User: The target is a DUF2732 family protein from Bradyrhizobium.

Target sequence: MPISRLIANIDLTREQEHVLELAFNHALRKLDLVGRSDPLCDLVAKRMIEIHMRGVTDAVALAEMTVREIKVAKD

Starting minibinder: MSEAELLALGYTPEEALRKMISDTEDNIEGAKEQIASAEAFLVALRAELASGKPSKARRRELRSLISQLEFFRRFDKENLANEERKLRRLRAQ

Folding the sequences together gives this model.
């Protein structure tokens, strides 16, 4: 599911939205969640949005931090 | 999902193989879509940068976006190659 629905209220350019969508799909692939149920994908998307709201604007950094935080939570 | 995991969920060996092939085909299609999306954006951003019209601030923004897109495209191309090899292996079984 594209992250764009979850970020529609965030002040981003169309270019930034597309880059974030790529970052989201990248994170799902690293977490082996591609083709998984919507609730797990939604949790990844929400975490990525939270990290973005903390001020991380680089999409590569955002994707890697999201993967790291999800993996730490799983322990 | 590995064959062992699918068998544990009750798949027969034949069903597990079919599922693994289908999932790999989906991953390949997804990677191709991401590569195509990144390439389309790169064409547009590079054209704007080459036009000479952007301000200094916009040029810096364009270079940053291009760098990020190039990273994801490179990663997706490597992933695509890996998934294509996996698919050939699965189909040979």
């Amino acid at each position: 599911m594209p992250i764009s629905r979850l970020i529609a209220n965030i002040d981003l350019t169309r270019e930034q939205e597309h880059v974030l969508e790529l970052a989201f799909n990248h994170a799902l692939r690293k977490l082996d969640l591609v083709g998984r149920s919507d609730p797990l994908c939604d949790l990844v998307a929400k975490r990525m949005i939270e990290i973005h709201m903390r001020g991380v604007t680089d999409a590569v950094a955002l994707a890697e931090m999201t993967v790291r935080e999800i993996k730490v939570a799983k322990d | 999902m590995s064959e062992a995991e699918l068998l544990a969920l009750g798949y027969t060996p034949e069903e597990a193989l079919r599922k693994m092939i289908s999932d790999t085909e989906d991953n390949i299609e997804g990677a191709k879509e991401q590569i195509a999306s990144a390439e389309a954006f790169l064409v547009a951003l590079r054209a704007e940068l080459a036009s000479g019209k952007p301000s200094k601030a916009r040029r810096r923004e364009l270079r940053s976006l291009i760098s990020q897109l190039e990273f994801f495209r490179r990663f997706d191309k490597e992933n695509l190659a890996n998934e294509e090899r996996k698919l050939r292996r699965l189909r040979a079984q």

Advisor: All structures and effects here come from predicting and comparing interfaces, not from measurement.

User: What does Phe72Thr do to the binder in the first trial?

Advisor: Computed binding drops sharply. Phe72, on the binder's third helix, nestles among the target's Leu22, Ala23, His26, Ala59 and Val60. With threonine, no reliable complex is predicted, probably because this small, polar side chain cannot fill such a broad, mostly nonpolar patch. The starting design stays.

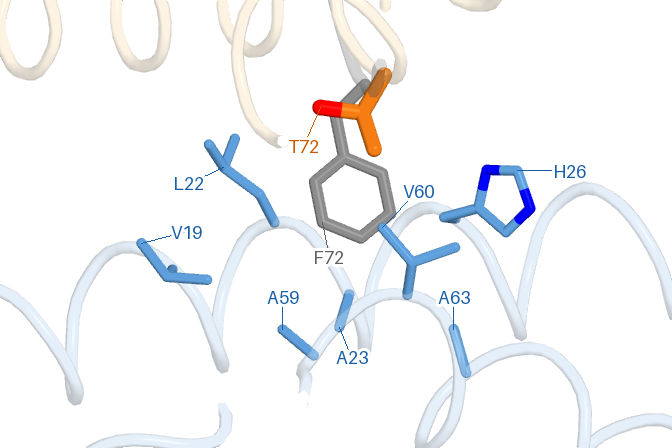
Phe72Thr laid onto the earlier pose, with the old side chain gray, the new one orange and target residues, including Leu22, His26 and Val60, blue. In every panel, a dashed line is a polar contact in that particular model; the discussion ignores those that don't recur across predictions.

User: What about Gln68Asp?

Advisor: It ranks far lower than the start. Gln68, a turn from Phe72, hydrogen-bonds to the backbone of target Ala59 and rests against Val60. The variant has no dependable placement. Aspartate is shorter and negatively charged, which may sit badly beside the target's Asp58.

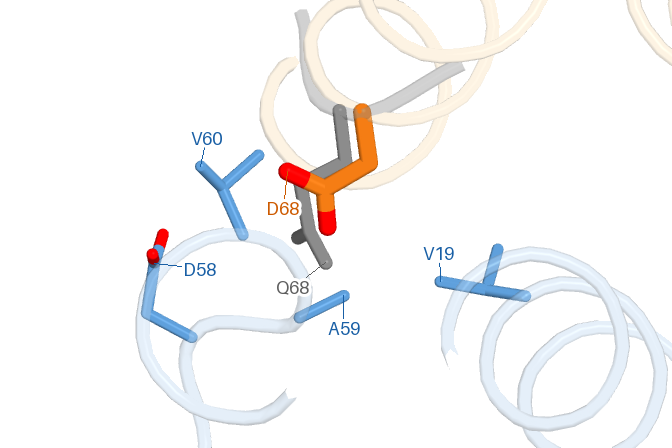
Gln68Asp with target Val19, Asp58, Ala59 and Val60.

User: And Arg58Gln?

Advisor: Computed binding goes down, so the start is kept. Arg58, on the binder's third helix, forms a salt bridge with target Glu15. With glutamine the docking is uncertain, plausibly because a neutral side chain cannot replace that charge pair.

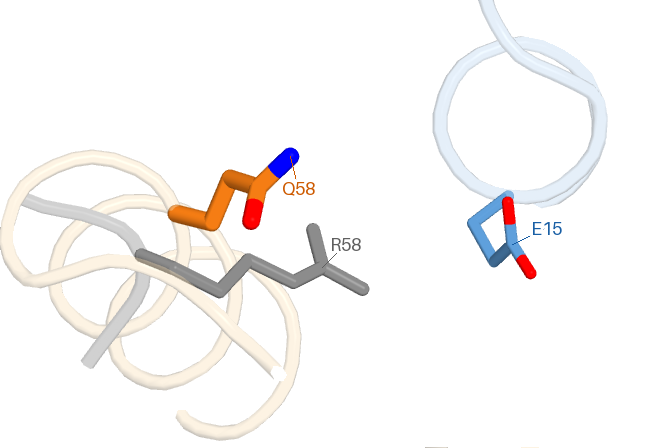
Arg58Gln with target Glu15.

User: How does Asn79Phe fare?

Advisor: It ranks higher and becomes the best design so far. Both side chains lie against target Arg29 from the third helix, but a ring probably covers more of the arginine. The binder's Phe75 also gains contact with Arg29, while its Leu65 and Leu69 ease away from target Glu15 and Val19.

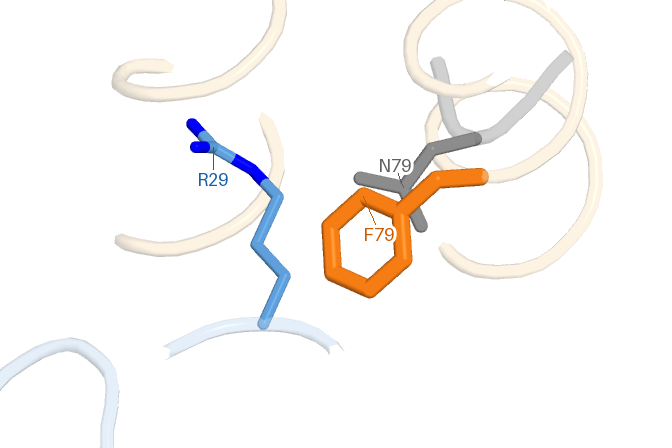
Asn79Phe with target Arg29.

User: What happens with Asp76Asn on that design?

Advisor: Computed binding is about the same, and Asp76 stays. Its salt bridge from the third helix to target Arg29 becomes a hydrogen bond, so a neutral polar partner seems adequate here. Other contacts shift too: binder Leu45 and Leu65 meet target Glu15, while binder Gln34 loses its hydrogen bond to target Asn25.

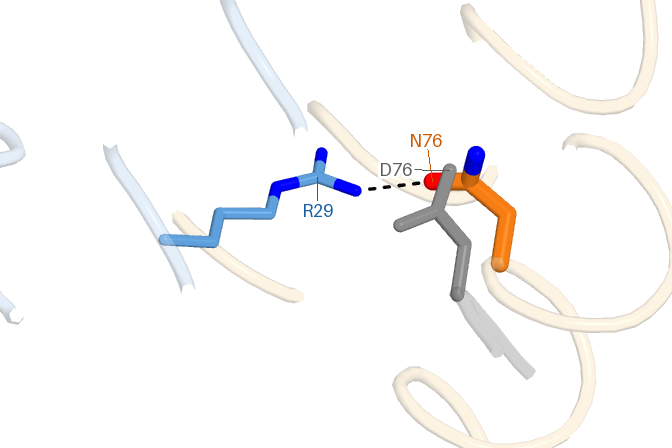
Asp76Asn with target Arg29.

User: What about Arg58Val/Leu65Ala?

Advisor: The pair ranks far lower than the best design so far. On the binder's third helix, Arg58 pairs with target Glu15, and Leu65 grazes target Glu15 and Val19. The variant cannot be placed reliably. Losing the salt bridge probably contributes, as Arg58Gln suggests, but this trial cannot separate the two changes.

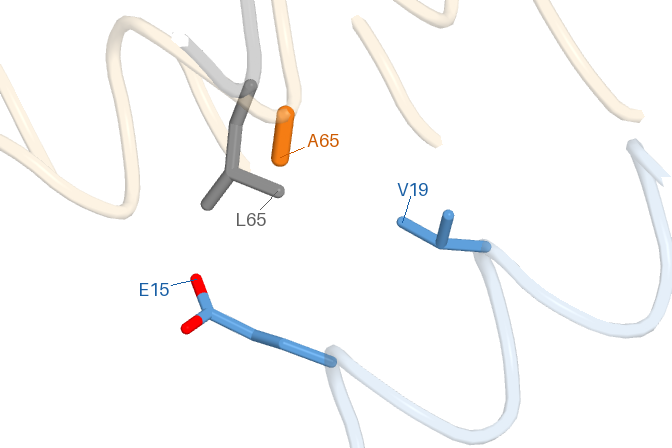
Leu65Ala with target Glu15 and Val19.

User: And Glu61Asp?

Advisor: The ranking holds roughly level, so the change is not kept. Glu61, on the binder's third helix, puts a negative charge near target Glu15, whereas the shorter aspartate makes no consistent contact. Any repulsion it relieves appears to matter little.

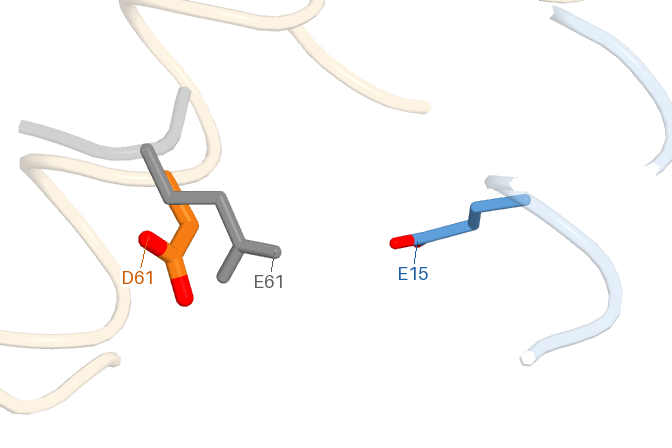
Glu61Asp with target Glu15.

User: What does Asn27Tyr do?

Advisor: Computed binding falls, and Asn27 stays. From the binder's second helix, asparagine only brushes Val34 in a target loop. Tyrosine presses against that valine and hydrogen-bonds to its backbone. These added contacts look favorable and do not explain the decline.

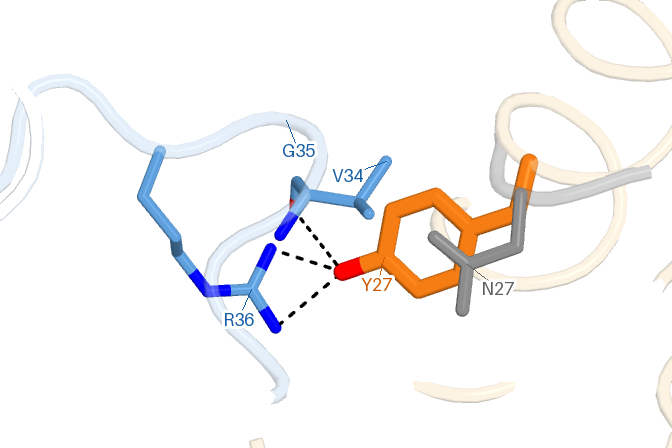
Asn27Tyr with target Val34, Gly35 and Arg36.

User: How about Gln34Glu/Gln68Asp?

Advisor: This variant ranks lower and is set aside. On the binder's second helix, Gln34 touches target Leu22 and Asn25, hydrogen-bonding to both. Glutamate keeps the Asn25 bond but leaves Leu22 and leans on target Arg29.

The binder's Asp68 keeps the backbone bond to target Ala59 but brings its charge close to target Asp58. Repulsion there would fit both trials containing Gln68Asp, though Gln34Glu may also contribute here.

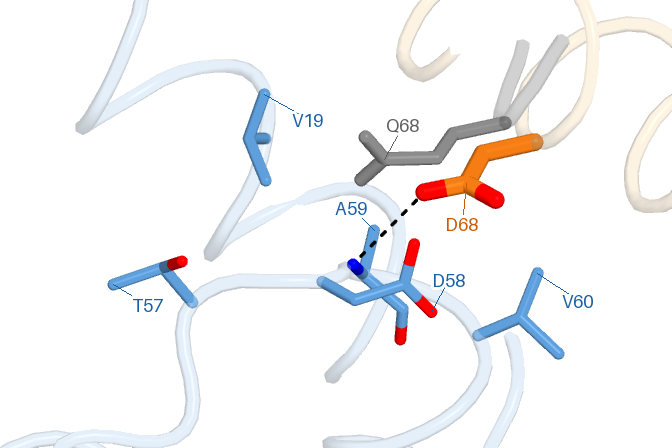
Gln68Asp with target residues including Asp58, Ala59 and Val60.

User: What comes of Met1Ser/Leu45Ala?

Advisor: Computed binding goes up, and both changes are carried forward. At the binder's N-terminus, Met1 skims target Arg36, while serine skims target Asp32. Leu45, on the second helix, lightly touches target Glu15, and alanine has no lasting contact.

The binder's Leu65 and Leu69 regain their contacts with target Glu15 and Val19, although its Gln68 slips off target Val60. The third helix may be settling differently, but neither change can be credited alone.

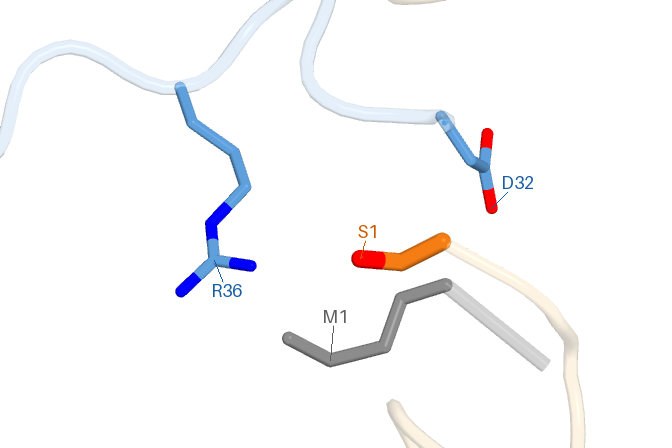
Met1Ser with target Asp32 and Arg36.

User: And Gln34Glu/Phe79Met?

Advisor: It ranks lower than the best design so far. The binder's Glu34 keeps contact with target Leu22 and the hydrogen bond to Asn25, and adds a salt bridge to Arg29. Met79 lies against that same arginine, as Phe79 does. Flexible methionine may cover it less well than a ring, but neither change is tested alone.

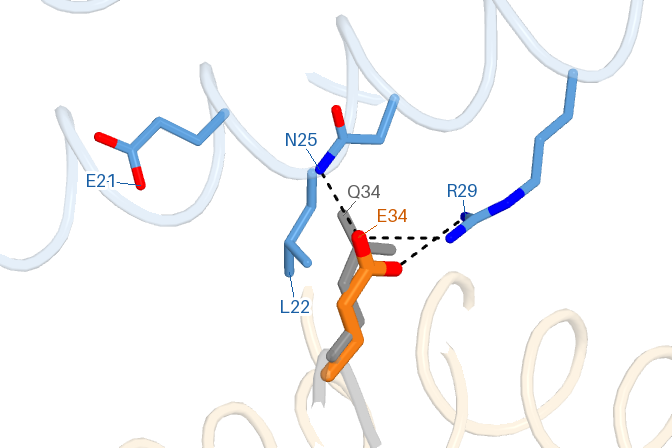
Gln34Glu with target Glu21, Leu22, Asn25 and Arg29.

User: What does Phe75Lys/Asp76Val do?

Advisor: Computed binding goes down steeply, and neither change is kept. On the binder's third helix, Phe75 rests against target His26 and Lys30, and Asp76 pairs with target Arg29. The variant has no trustworthy predicted arrangement. Lysine brings positive charge to an already positive patch, and valine removes the arginine's polar partner, so either or both could be responsible.

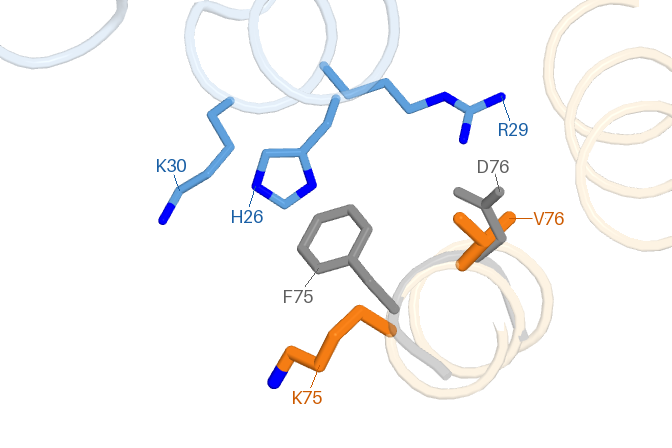
Phe75Lys/Asp76Val laid onto the earlier pose, with target His26, Arg29 and Lys30.

User: What about Phe71Arg?

Advisor: The design ranks lower, so Phe71 stays. Its ring, on the binder's third helix, contacts target His26 and Val60. Arginine trades these for a salt bridge with target Asp58. Although binder Asp76 also gains a hydrogen bond to target His26, the new interactions apparently do not repay the lost packing.

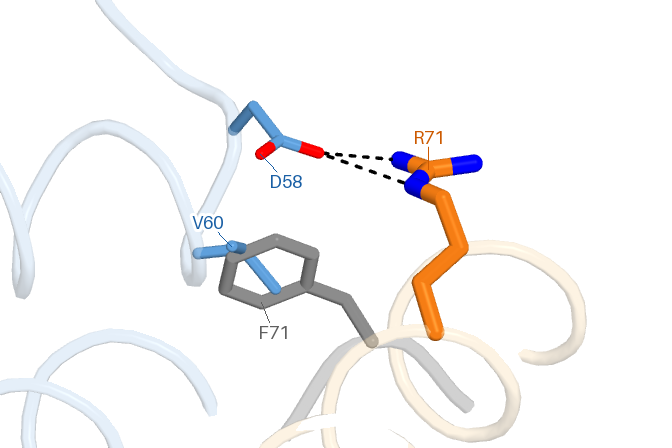
Phe71Arg with target Asp58 and Val60, the old binder laid onto the new pose.

User: And Phe41Tyr?

Advisor: Computed binding is essentially unchanged, and Phe41 is retained. Either ring reaches from the binder's second helix to target Glu15 and His18, so the extra hydroxyl seems tolerated without adding anything.

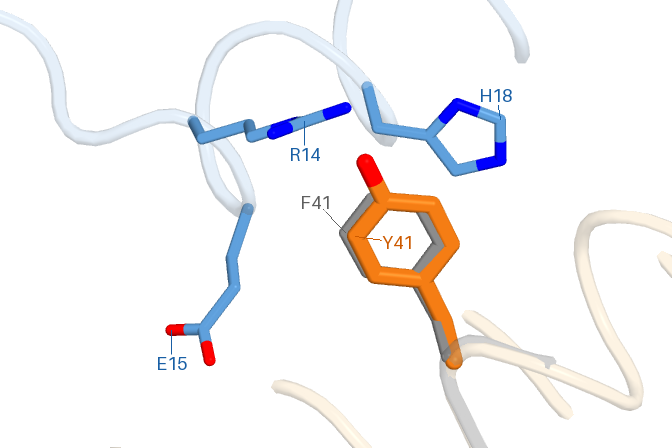
Phe41Tyr with target Arg14, Glu15 and His18.

User: How does Gln34Asp fare?

Advisor: It ranks higher, making it the best design so far. Aspartate keeps the contact with target Leu22 and the hydrogen bond to Asn25, and adds a salt bridge with Arg29, a likely source of the gain. Glutamate makes the same contacts in the lower-ranking Gln34Glu/Phe79Met, so the bridge alone guarantees nothing. The difference could lie in aspartate's shorter, less flexible side chain or in keeping Phe79.

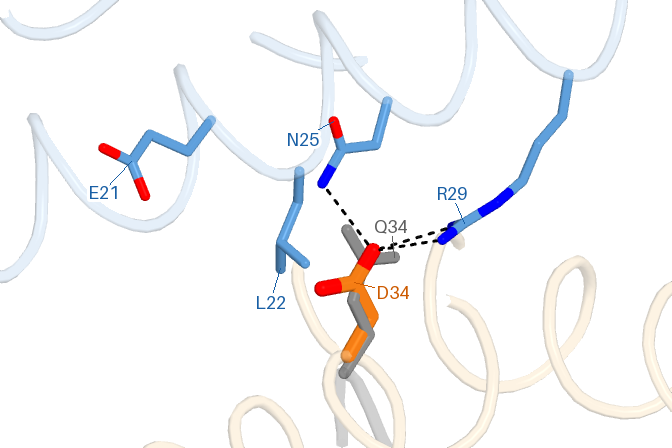
Gln34Asp with target Glu21, Leu22, Asn25 and Arg29.

User: What happens with Phe72Gln?

Advisor: There is a large drop in computed binding, and Phe72 stays. Glutamine still touches target Leu22 and His26, even hydrogen-bonding to the histidine, but loses Ala23, Ala59 and Val60. The binder's neighboring Gln68, Leu69 and Phe71 lose packing too. Together with Phe72Thr, this suggests the site needs a large nonpolar side chain.

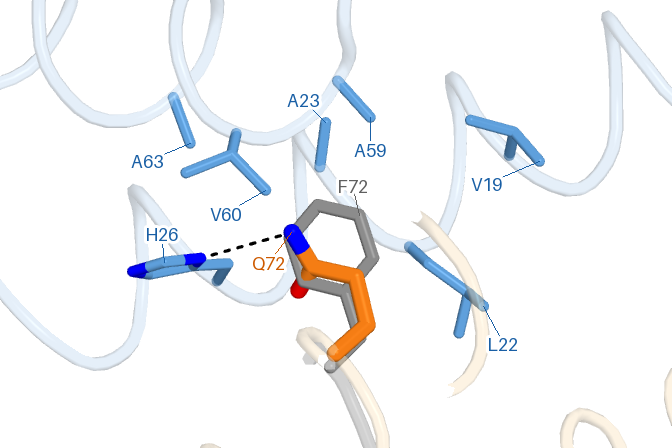
Phe72Gln with target residues including Leu22, Ala23, His26, Ala59 and Val60.

User: Which design is best overall, and what does this target want from a binder?

Advisor: The best carries Met1Ser/Gln34Asp/Leu45Ala/Asn79Phe. It ranks far higher than the start, and its interface is predicted with confidence.

Final sequence: SSEAELLALGYTPEEALRKMISDTEDNIEGAKEDIASAEAFLVAARAELASGKPSKARRRELRSLISQLEFFRRFDKEFLANEERKLRRLRAQ

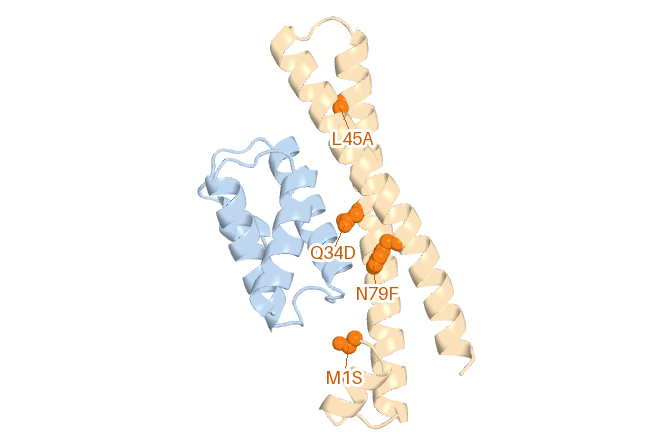
The final complex, with the target pale blue, the binder pale orange and side chains that differ from the start as orange spheres.

The predictions favor an aromatic face on the binder's third helix. At its center, Phe72 fills the patch formed by target Leu22, Ala23, His26, Ala59 and Val60. Binder Phe71 extends that face over target His26 and Val60, and binder Phe75 over target His26 and Lys30.

Around target Arg29, they favor a ring at binder position 79, aspartate at 34, and aspartate or asparagine at 76. Toward the other end, they favor arginine at 58 to pair with target Glu15, glutamine at 68 for the backbone of target Ala59, and either phenylalanine or tyrosine at 41 against target His18.

They disfavor smaller polar residues at binder position 72, losing the positive charge at 58, aspartate at 68 beside target Asp58, and lysine at 75 combined with valine at 76. A new hydrogen bond or salt bridge is not enough to raise computed binding, as tyrosine at 27 shows, and at 71 and 72 it appears a poor exchange for aromatic packing.